# Mutating a nanobody against a tautomerase-like protein

The target was a bacterial 4-oxalocrotonate tautomerase-like domain-containing protein: MPILEVEIVGEPEAARRAGLARRLADEAGAVLGSGPQGTWARVRVLPAQDYAENGGGPGPGVRPVFVRLLLARHPETKELAELVRRLTEAVARQVDRPVENVHVIVEPPAAGRVAFGGELRT

The starting binder was this nanobody, numbered sequentially along its chain: QVQLVEYGGGSVQAGGYLRLSCVASGSTRSLYLMGWYRQAPGKERELVASISLLGSTNYADSVKGRFTISRDNAKNTVYLQMNSLKPEDTAVYYCAALTWASDEPNYWGQGTQVTVSS

Predicted structure:
Amino acid sequence: MPILEVEIVGEPEAARRAGLARRLADEAGAVLGSGPQGTWARVRVLPAQDYAENGGGPGPGVRPVFVRLLLARHPETKELAELVRRLTEAVARQVDRPVENVHVIVEPPAAGRVAFGGELRT
Amino acid sequence: QVQLVEYGGGSVQAGGYLRLSCVASGSTRSLYLMGWYRQAPGKERELVASISLLGSTNYADSVKGRFTISRDNAKNTVYLQMNSLKPEDTAVYYCAALTWASDEPNYWGQGTQVTVSS
């Protein structure tokens, strides 16, 4: 069961924000090949004042989106790279930001690390 | 939703060959790994061969050098060329597919019988 945590630096416009978590779950689910309710998404907005880069910045047009992705298992590196590319494009479309601002952090696989409703995934 | 349909099973003499195909339909863009499993009577289902979206293959030791898996992503079809068949290859062969969302095959075909006579 894939889980996404999406952190958006800087407040999105109200029209983009409305329904965003639902659209991210649906789009990520389509990319991942989940059945209904098989992909979960959480959305958080980080105020721009709480994001910084060393040595100055961010520059104009740099409005990052950080995605933490939890998968049940990891495919081989080249297939994971393809998945991440597709997911980056889907997230970028839904948040209306360039793909260059979307950053995906792939968590360790869920087996032995995540419990669902009190039952450890093995 | 994905449906898998196998073709090409049948009976053949030892030393012969068969080519299986598996056609996937439905929401196939997310099928990361496709492959073939087999189950002989009284035995557990075993992986025969698998192929990833980008072409990485894996084979059971018992079929290496005799079987070749290939994939045509444009046709959503996976093939198993089975050469130098042995009576021990007799089994029901199942097509299976795995999406990025799962760690075990999500979809299975109904199976096709392969029978190799001595």
């Amino acid at each position: 069961m894939p889980i996404l945590e999406v952190e958006i630096v800087g407040e999105p416009e109200a029209a983009r924000r409305a329904g965003l978590a639902r659209r991210l779950a649906d789009e990520a689910g389509a990319v991942l090949g989940s059945g209904p309710q098989g992909t979960w998404a959480r959305v958080r907005v980080l105020p721009a004042q709480d994001y910084a880069e060393n040595g100055g910045g961010p520059g104009p047009g740099v409005r990052p989106v950080f995605v933490r992705l939890l998968l049940a298992r990891h495919p081989e590196t080249k297939e994971l790279a393809e998945l991440v590319r597709r997911l980056t494009e889907a997230v970028a479309r839904q948040v209306d930001r360039p793909v260059e601002n979307v950053h995906v952090i792939v968590e360790p696989p869920a087996a032995g690390r995540v419990a669902f409703g009190g039952e450890l995934r093995t | 939703q994905v449906q898998l349909v196998e073709y090409g099973g049948g009976s053949v003499q030892a030393g012969g060959y068969l080519r299986l195909s598996c056609v996937a339909s439905g929401s196939t863009r997310s099928l990361y790994l496709m492959g073939w499993y087999r189950q002989a009577p009284g035995k557990e289902r075993e992986l025969v061969a698998s192929i990833s979206l980008l072409g990485s293959t894996n084979y059971a030791d018992s079929v290496k050098g005799r079987f070749t898996i290939s994939r045509d992503n444009a046709k959503n079809t996976v093939y198993l060329q089975m050469n130098s068949l042995k009576p021990e290859d007799t089994a029901v062969y199942y097509c299976a597919a795995l999406t990025w969302a799962s760690d075990e095959p999500n979809y299975w075909g109904q199976g096709t019988q392969v029978t190799v006579s001595s």

Every structure and binding outcome here was predicted from a computed model of the interface, not measured.

Step 1. Tryptophan in place of the binder's Tyr32, with phenylalanine in place of Trp100, came out ahead of the start in the prediction, and both were kept. In CDR1, Trp32 lay against the target's Pro75 and Glu79, as tyrosine had. In CDR3, Phe100 retained the backbone hydrogen bond to target Leu32 and the packing on Leu32, Pro75 and Leu83, while exchanging Arg86 for Glu79. Aromatic rings plausibly suited this largely nonpolar patch, though neither mutation could be credited separately.

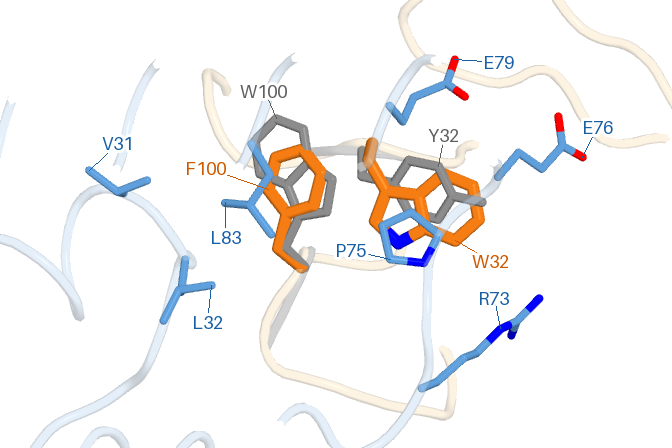
Phe100 and Trp32 are shown near target Leu32, Pro75, Glu79 and Leu83, with old side chains gray, new ones orange and target residues blue. Each close-up shows one of several predicted models, with close polar atoms joined by dashes; the text counts only contacts that most of the models share.

Step 2. Asparagine in place of Trp32 was predicted to be damaging relative to the best design so far, and was dropped. It still touched target Glu79 but no longer reached Pro75, and several contacts shifted elsewhere. A small polar amide probably could not cover the proline as an aromatic face had.

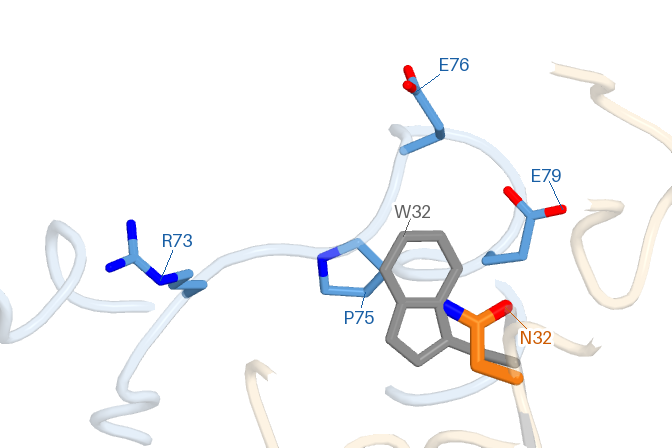
Asparagine replaces binder Trp32 near target Pro75 and Glu79.

Step 3. Histidine in place of Gly55, asparagine in place of Leu98 and isoleucine in place of Thr99 together came out far behind in the prediction. The model could not place this binder reliably. Previously, Gly55 had grazed target Glu79, Leu98 had rested on Arg73 and Thr99 on Gly33. Added bulk or lost nonpolar packing might have been responsible.

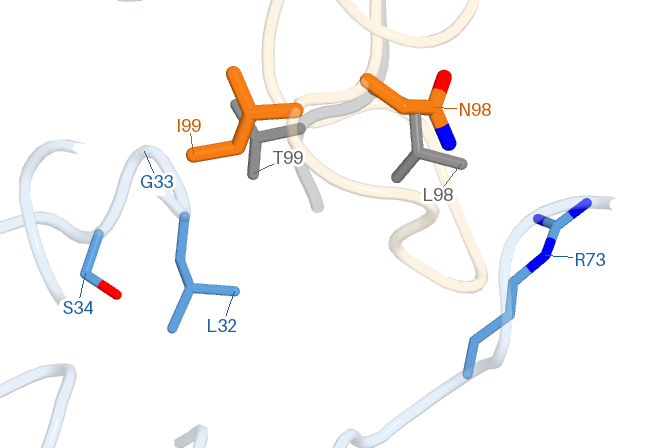
Ile99 and Asn98 are shown by target Gly33 and Arg73, with the variant laid onto the earlier pose.

Step 4. With histidine in place of Leu53 and valine in place of Ala101, the prediction was for severe damage. No dependable binding geometry emerged. Leu53 had made a backbone hydrogen bond to target Glu79, while Ala101 had nestled among Pro2, Leu32 and Ser34, bonding to the Leu32 backbone. A branched valine may have crowded that spot, although the histidine could also have been at fault.

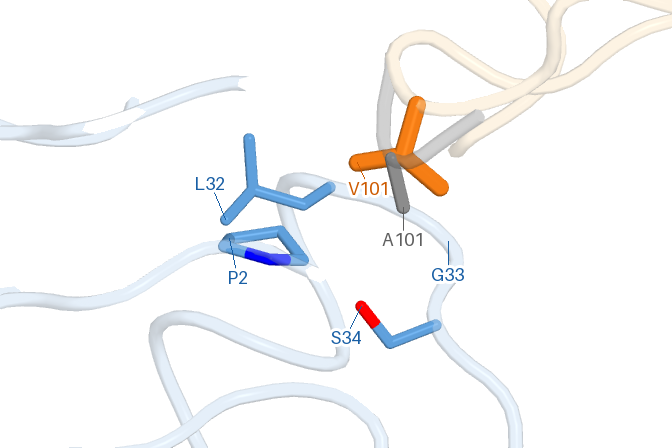
Valine replaces binder Ala101 beside target Pro2, Leu32 and Ser34.

Step 5. Leucine in place of Phe100, paired with tyrosine in place of Asp103, fell far behind in the prediction. The binder's placement became uncertain. The pair removed both the ring on the target's leucine patch and the aspartate that had lain against Ala72 and Arg73 and formed a salt bridge with Arg121. Either change could have mattered.

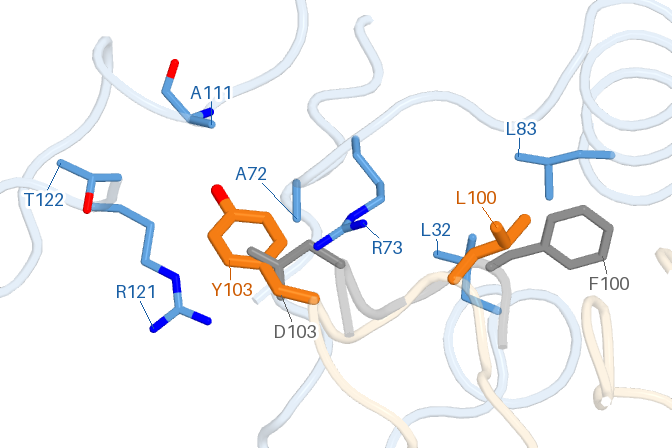
Leu100 and Tyr103 are shown with target Leu32, Leu83, Arg73 and Arg121.

Step 6. Serine in place of Arg29, asparagine in place of Trp32 and phenylalanine in place of Asp103 were predicted to be highly damaging. The model found no convincing arrangement. Arg29 had made a backbone hydrogen bond to target Arg86, with their like charges close together. Any relief from removing that repulsion was apparently outweighed, perhaps by the already unfavorable Asn32 or by the ring at 103.

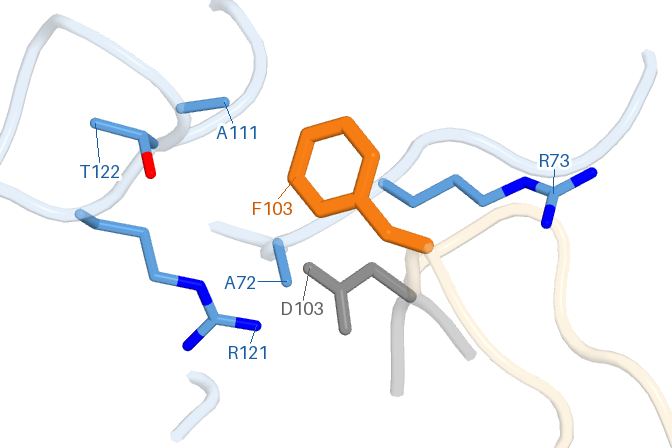
Phe103 is shown near target Ala72, Arg73 and Arg121, with the variant superimposed on the earlier pose.

Step 7. Methionine in place of Phe100, on its own, came out far behind in the prediction. Where the ring had packed against target Leu32, Pro75, Glu79 and Leu83, the flexible chain yielded no trustworthy complex. Since methionine is also hydrophobic, the site seemed to need the breadth and rigidity of an aromatic ring.

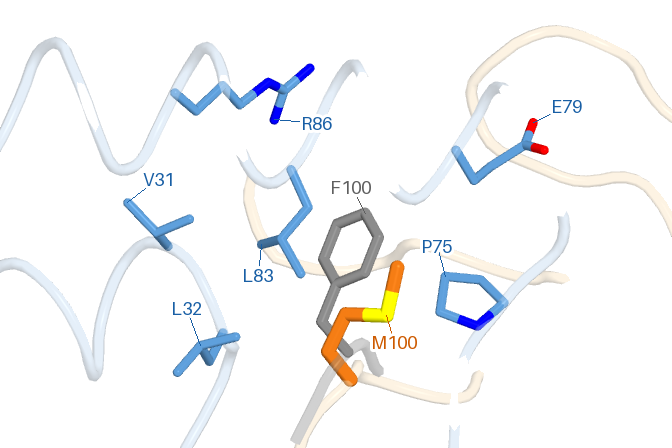
Methionine replaces binder Phe100 among target Leu32, Pro75 and Leu83.

Step 8. Leucine in place of Ser102 was predicted to be very damaging. Serine had only brushed target Arg73. Leucine reached Met1 and Ala72, but the neighboring binder residue Asp103 lost its backbone hydrogen bond to Arg73. The larger side chain may have displaced CDR3, costing more than the new packing returned.

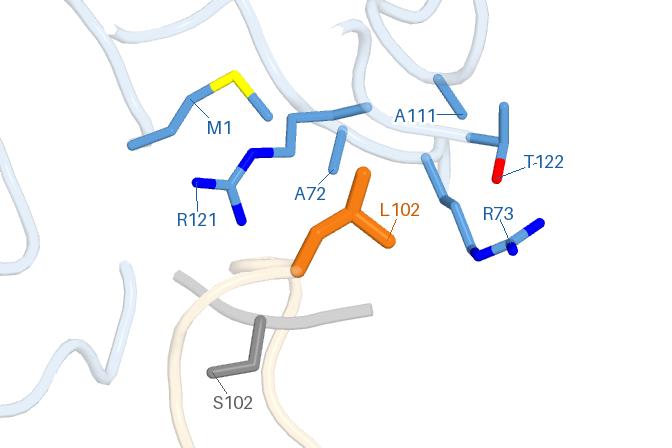
Leu102 is shown near target Met1, Ala72 and Arg73, with the old binder laid onto the new pose.

Step 9. Isoleucine in place of Leu54 and valine in place of Gly55 left the design far behind in the prediction. Leu54 had packed on the target's helical Lys78 and Glu79, with a backbone hydrogen bond to the latter; the variant had no credible docking position. Both new residues branch next to the backbone, which may have strained the CDR2 turn.

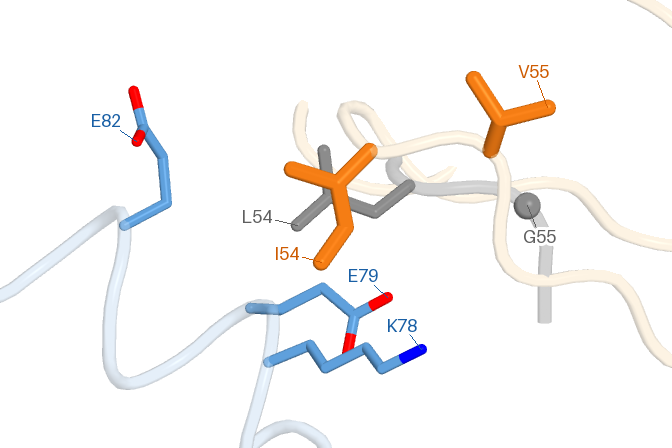
Ile54 and Val55 are shown beside target Lys78, Glu79 and Glu82.

Step 10. Leucine in place of Ser30, arginine in place of Leu33 and aspartate in place of Gly55 were predicted to do heavy damage. All the original residues had been marginal contacts. Now Leu30 packed on target Gly33, Arg33 formed a salt bridge with Glu76, and Asp55 found no lasting partner. Binder Thr99 gained hydrogen bonds, but Leu54 lost its bond to target Glu79. That loss, or a negative charge near the acidic helix, may have outweighed the gains.

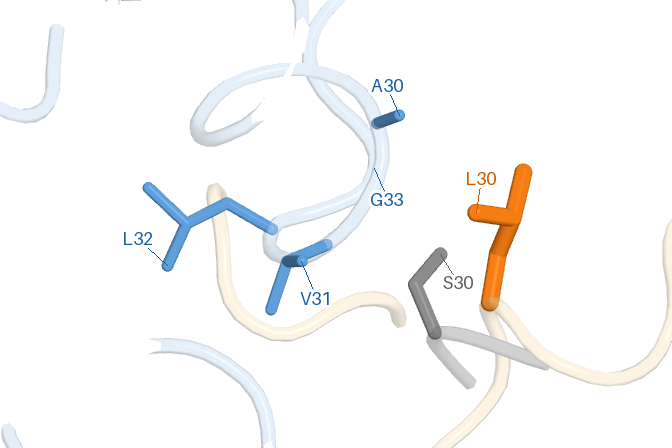
Leucine replaces binder Ser30 near target Val31, Leu32 and Gly33.

Step 11. Serine in place of Leu54 came out behind in the prediction. It added hydrogen bonds to target Glu76 and Glu79 but gave up Lys78, while the binder's Trp32, Ser52 and Phe100 stopped packing on Glu79. Exposed hydrogen bonds compete with water, so they probably repaid little of the lost packing.

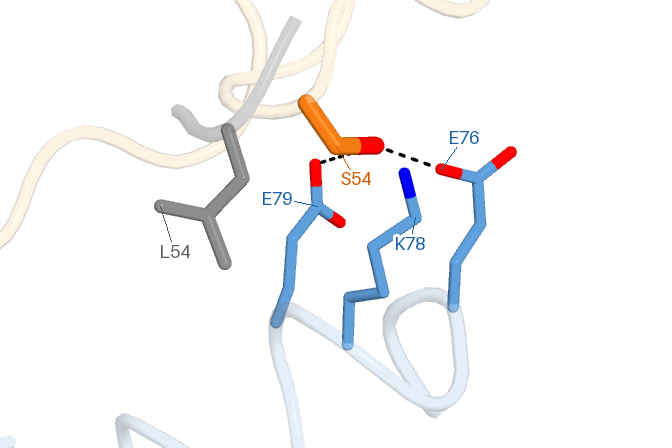
Serine replaces binder Leu54 near target Glu76, Lys78 and Glu79.

Step 12. Phenylalanine in place of Leu54 was predicted to be advantageous, giving a new best design so far. It preserved the packing on target Lys78 and Glu79 and the backbone hydrogen bond, and extended to Glu82, a helical turn beyond Lys78. These charged residues have nonpolar carbon stems, which the broad ring likely covered better than leucine.

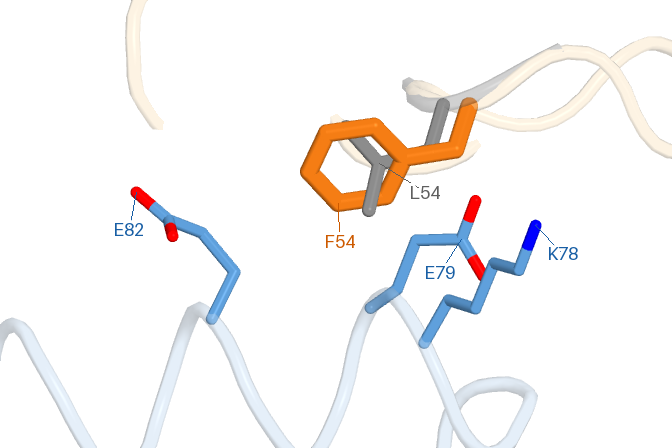
Phenylalanine replaces binder Leu54 beside target Lys78, Glu79 and Glu82.

Step 13. Lysine in place of Ser56, alanine in place of Asp103 and aspartate in place of Asn106 came out ahead in the prediction, and all were carried forward. Serine's hydrogen bond to target Glu76 became packing and a salt bridge from lysine. Ala103 gave up the Arg121 salt bridge and the packing on Ala72 and Arg73, but held its backbone hydrogen bond to Arg73. Position 106 made no stable contact before or after. The new charge pair was a plausible source of the gain, though it was never tested alone.

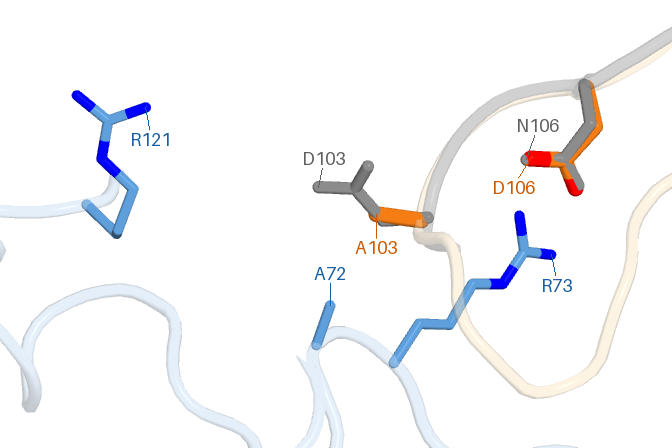
Ala103 and Asp106 are shown with target Ala72, Arg73 and Arg121.

Step 14. Isoleucine in place of Leu53, valine in place of Gly55 and proline in place of Lys56 were predicted to be severely damaging. The binder no longer docked convincingly. Leu53 had packed on target Glu79 and hydrogen-bonded to it through the backbone, and proline could not reproduce lysine's salt bridge to Glu76. These conformationally restrictive residues may also have distorted CDR2.

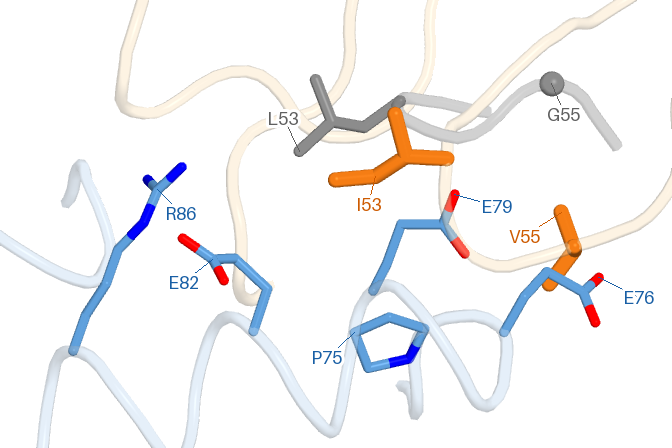
Ile53 and Val55 are shown near target Glu76, Glu79 and Glu82, with the variant placed on the earlier pose.

Step 15. Asparagine in place of Trp32, alanine in place of Leu33 and tryptophan in place of Ala103 finished far behind in the prediction. Trp103 spread across target Ala72, Ala110, Ala111, Arg121 and Thr122. However, Asn32 lost target Arg73 and Pro75, and the binder's Ala33 and Leu98 were also left without contact with Arg73. Packing at the edge apparently could not make up for losses at the center.

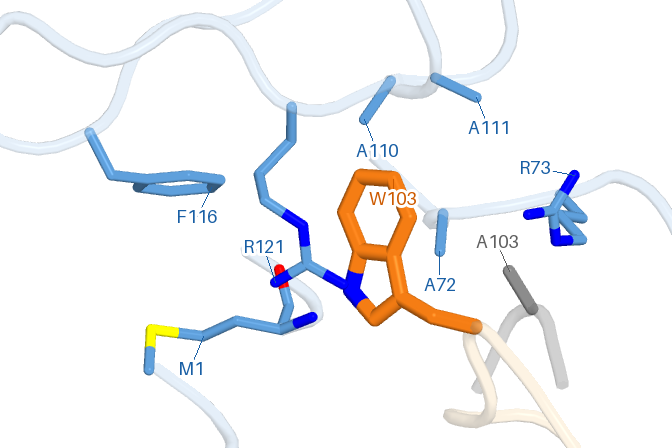
Tryptophan replaces binder Ala103 near target Ala72, Ala110, Ala111 and Arg121.

Step 16. Leucine in place of Ser30, this time alone, was predicted to be strongly damaging. Serine had skimmed target Val31, Leu32, Gly33 and Arg86, whereas the leucine variant could not be positioned with confidence. Such light contacts did not explain so large an effect, though the site may have had little room.

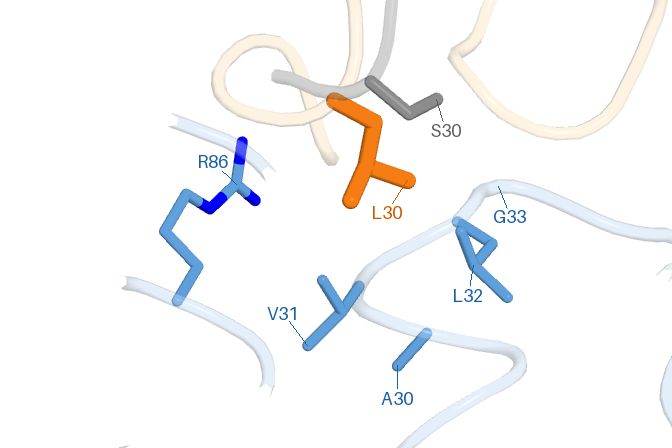
Leucine replaces binder Ser30 beside target Val31, Gly33 and Arg86.

Step 17. Isoleucine in place of Leu53, together with lysine in place of Phe100, came out far behind in the prediction. No reliable complex was obtained. Lysine would have brought a charge to the ring's seat against target Leu32 and Leu83, probably a poor match, but the change at 53, beside Glu79, could also have contributed.

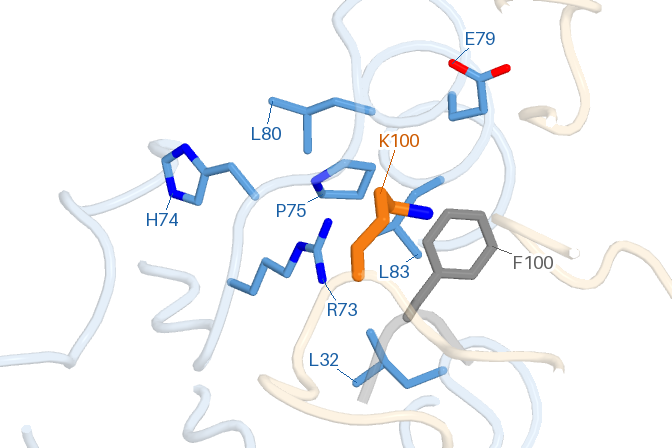
Lys100 is shown near target Leu32, Pro75 and Leu83, with the variant overlaid on the earlier pose.

Step 18. Isoleucine in place of Leu53 and tyrosine in place of Phe54 were predicted to be highly damaging. The binder's position was unresolved, where both original residues had gripped target Glu79. Tyrosine added only a hydroxyl, and every variant containing Ile53 had fared badly, so suspicion fell on the isoleucine, although neither mutation was isolated.

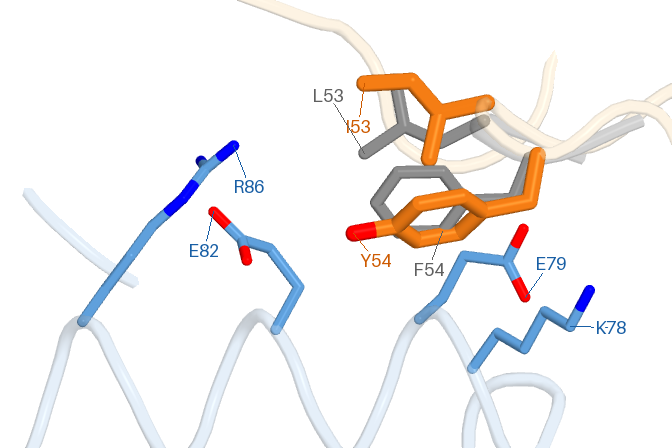
Tyr54 and Ile53 are shown by target Lys78, Glu79 and Glu82, with the variant laid onto the earlier pose.

The best design overall came from step 13, carrying Trp32, Phe54, Lys56, Phe100, Ala103 and Asp106. It came out far ahead of the start in the prediction, with a confidently modeled interface.

Its sequence was: QVQLVEYGGGSVQAGGYLRLSCVASGSTRSLWLMGWYRQAPGKERELVASISLFGKTNYADSVKGRFTISRDNAKNTVYLQMNSLKPEDTAVYYCAALTFASAEPDYWGQGTQVTVSS

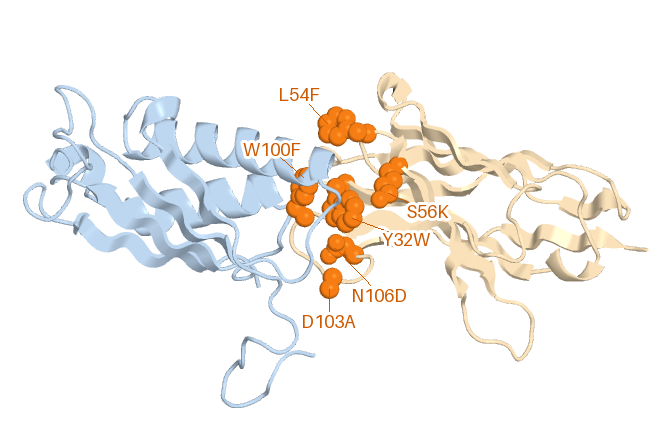
The final complex is shown with the target pale blue, the binder pale orange and side chains that differ from the start as orange spheres.

For this target, the predictions favored aromatic residues at three binder positions: 100 against the target's Leu32 and Leu83, 32 over Pro75, and 54 along Lys78, Glu79 and Glu82. The favored design also had lysine at 56 facing target Glu76, Ser52 and Leu53 holding Glu79, and alanines at 101 and 103 making backbone hydrogen bonds to Leu32 and Arg73. The salt bridge to target Arg121 appeared dispensable.

The predictions disfavored small polar residues at binder positions 32 and 54, methionine at 100, and leucine at 30 or 102. Replacing Leu53 or Gly55, or putting a ring at 103, also fared badly, though only ever alongside other mutations. Overall, they favored broad rings on the central surface, with the small residues around them left small and the backbone hydrogen bonds intact.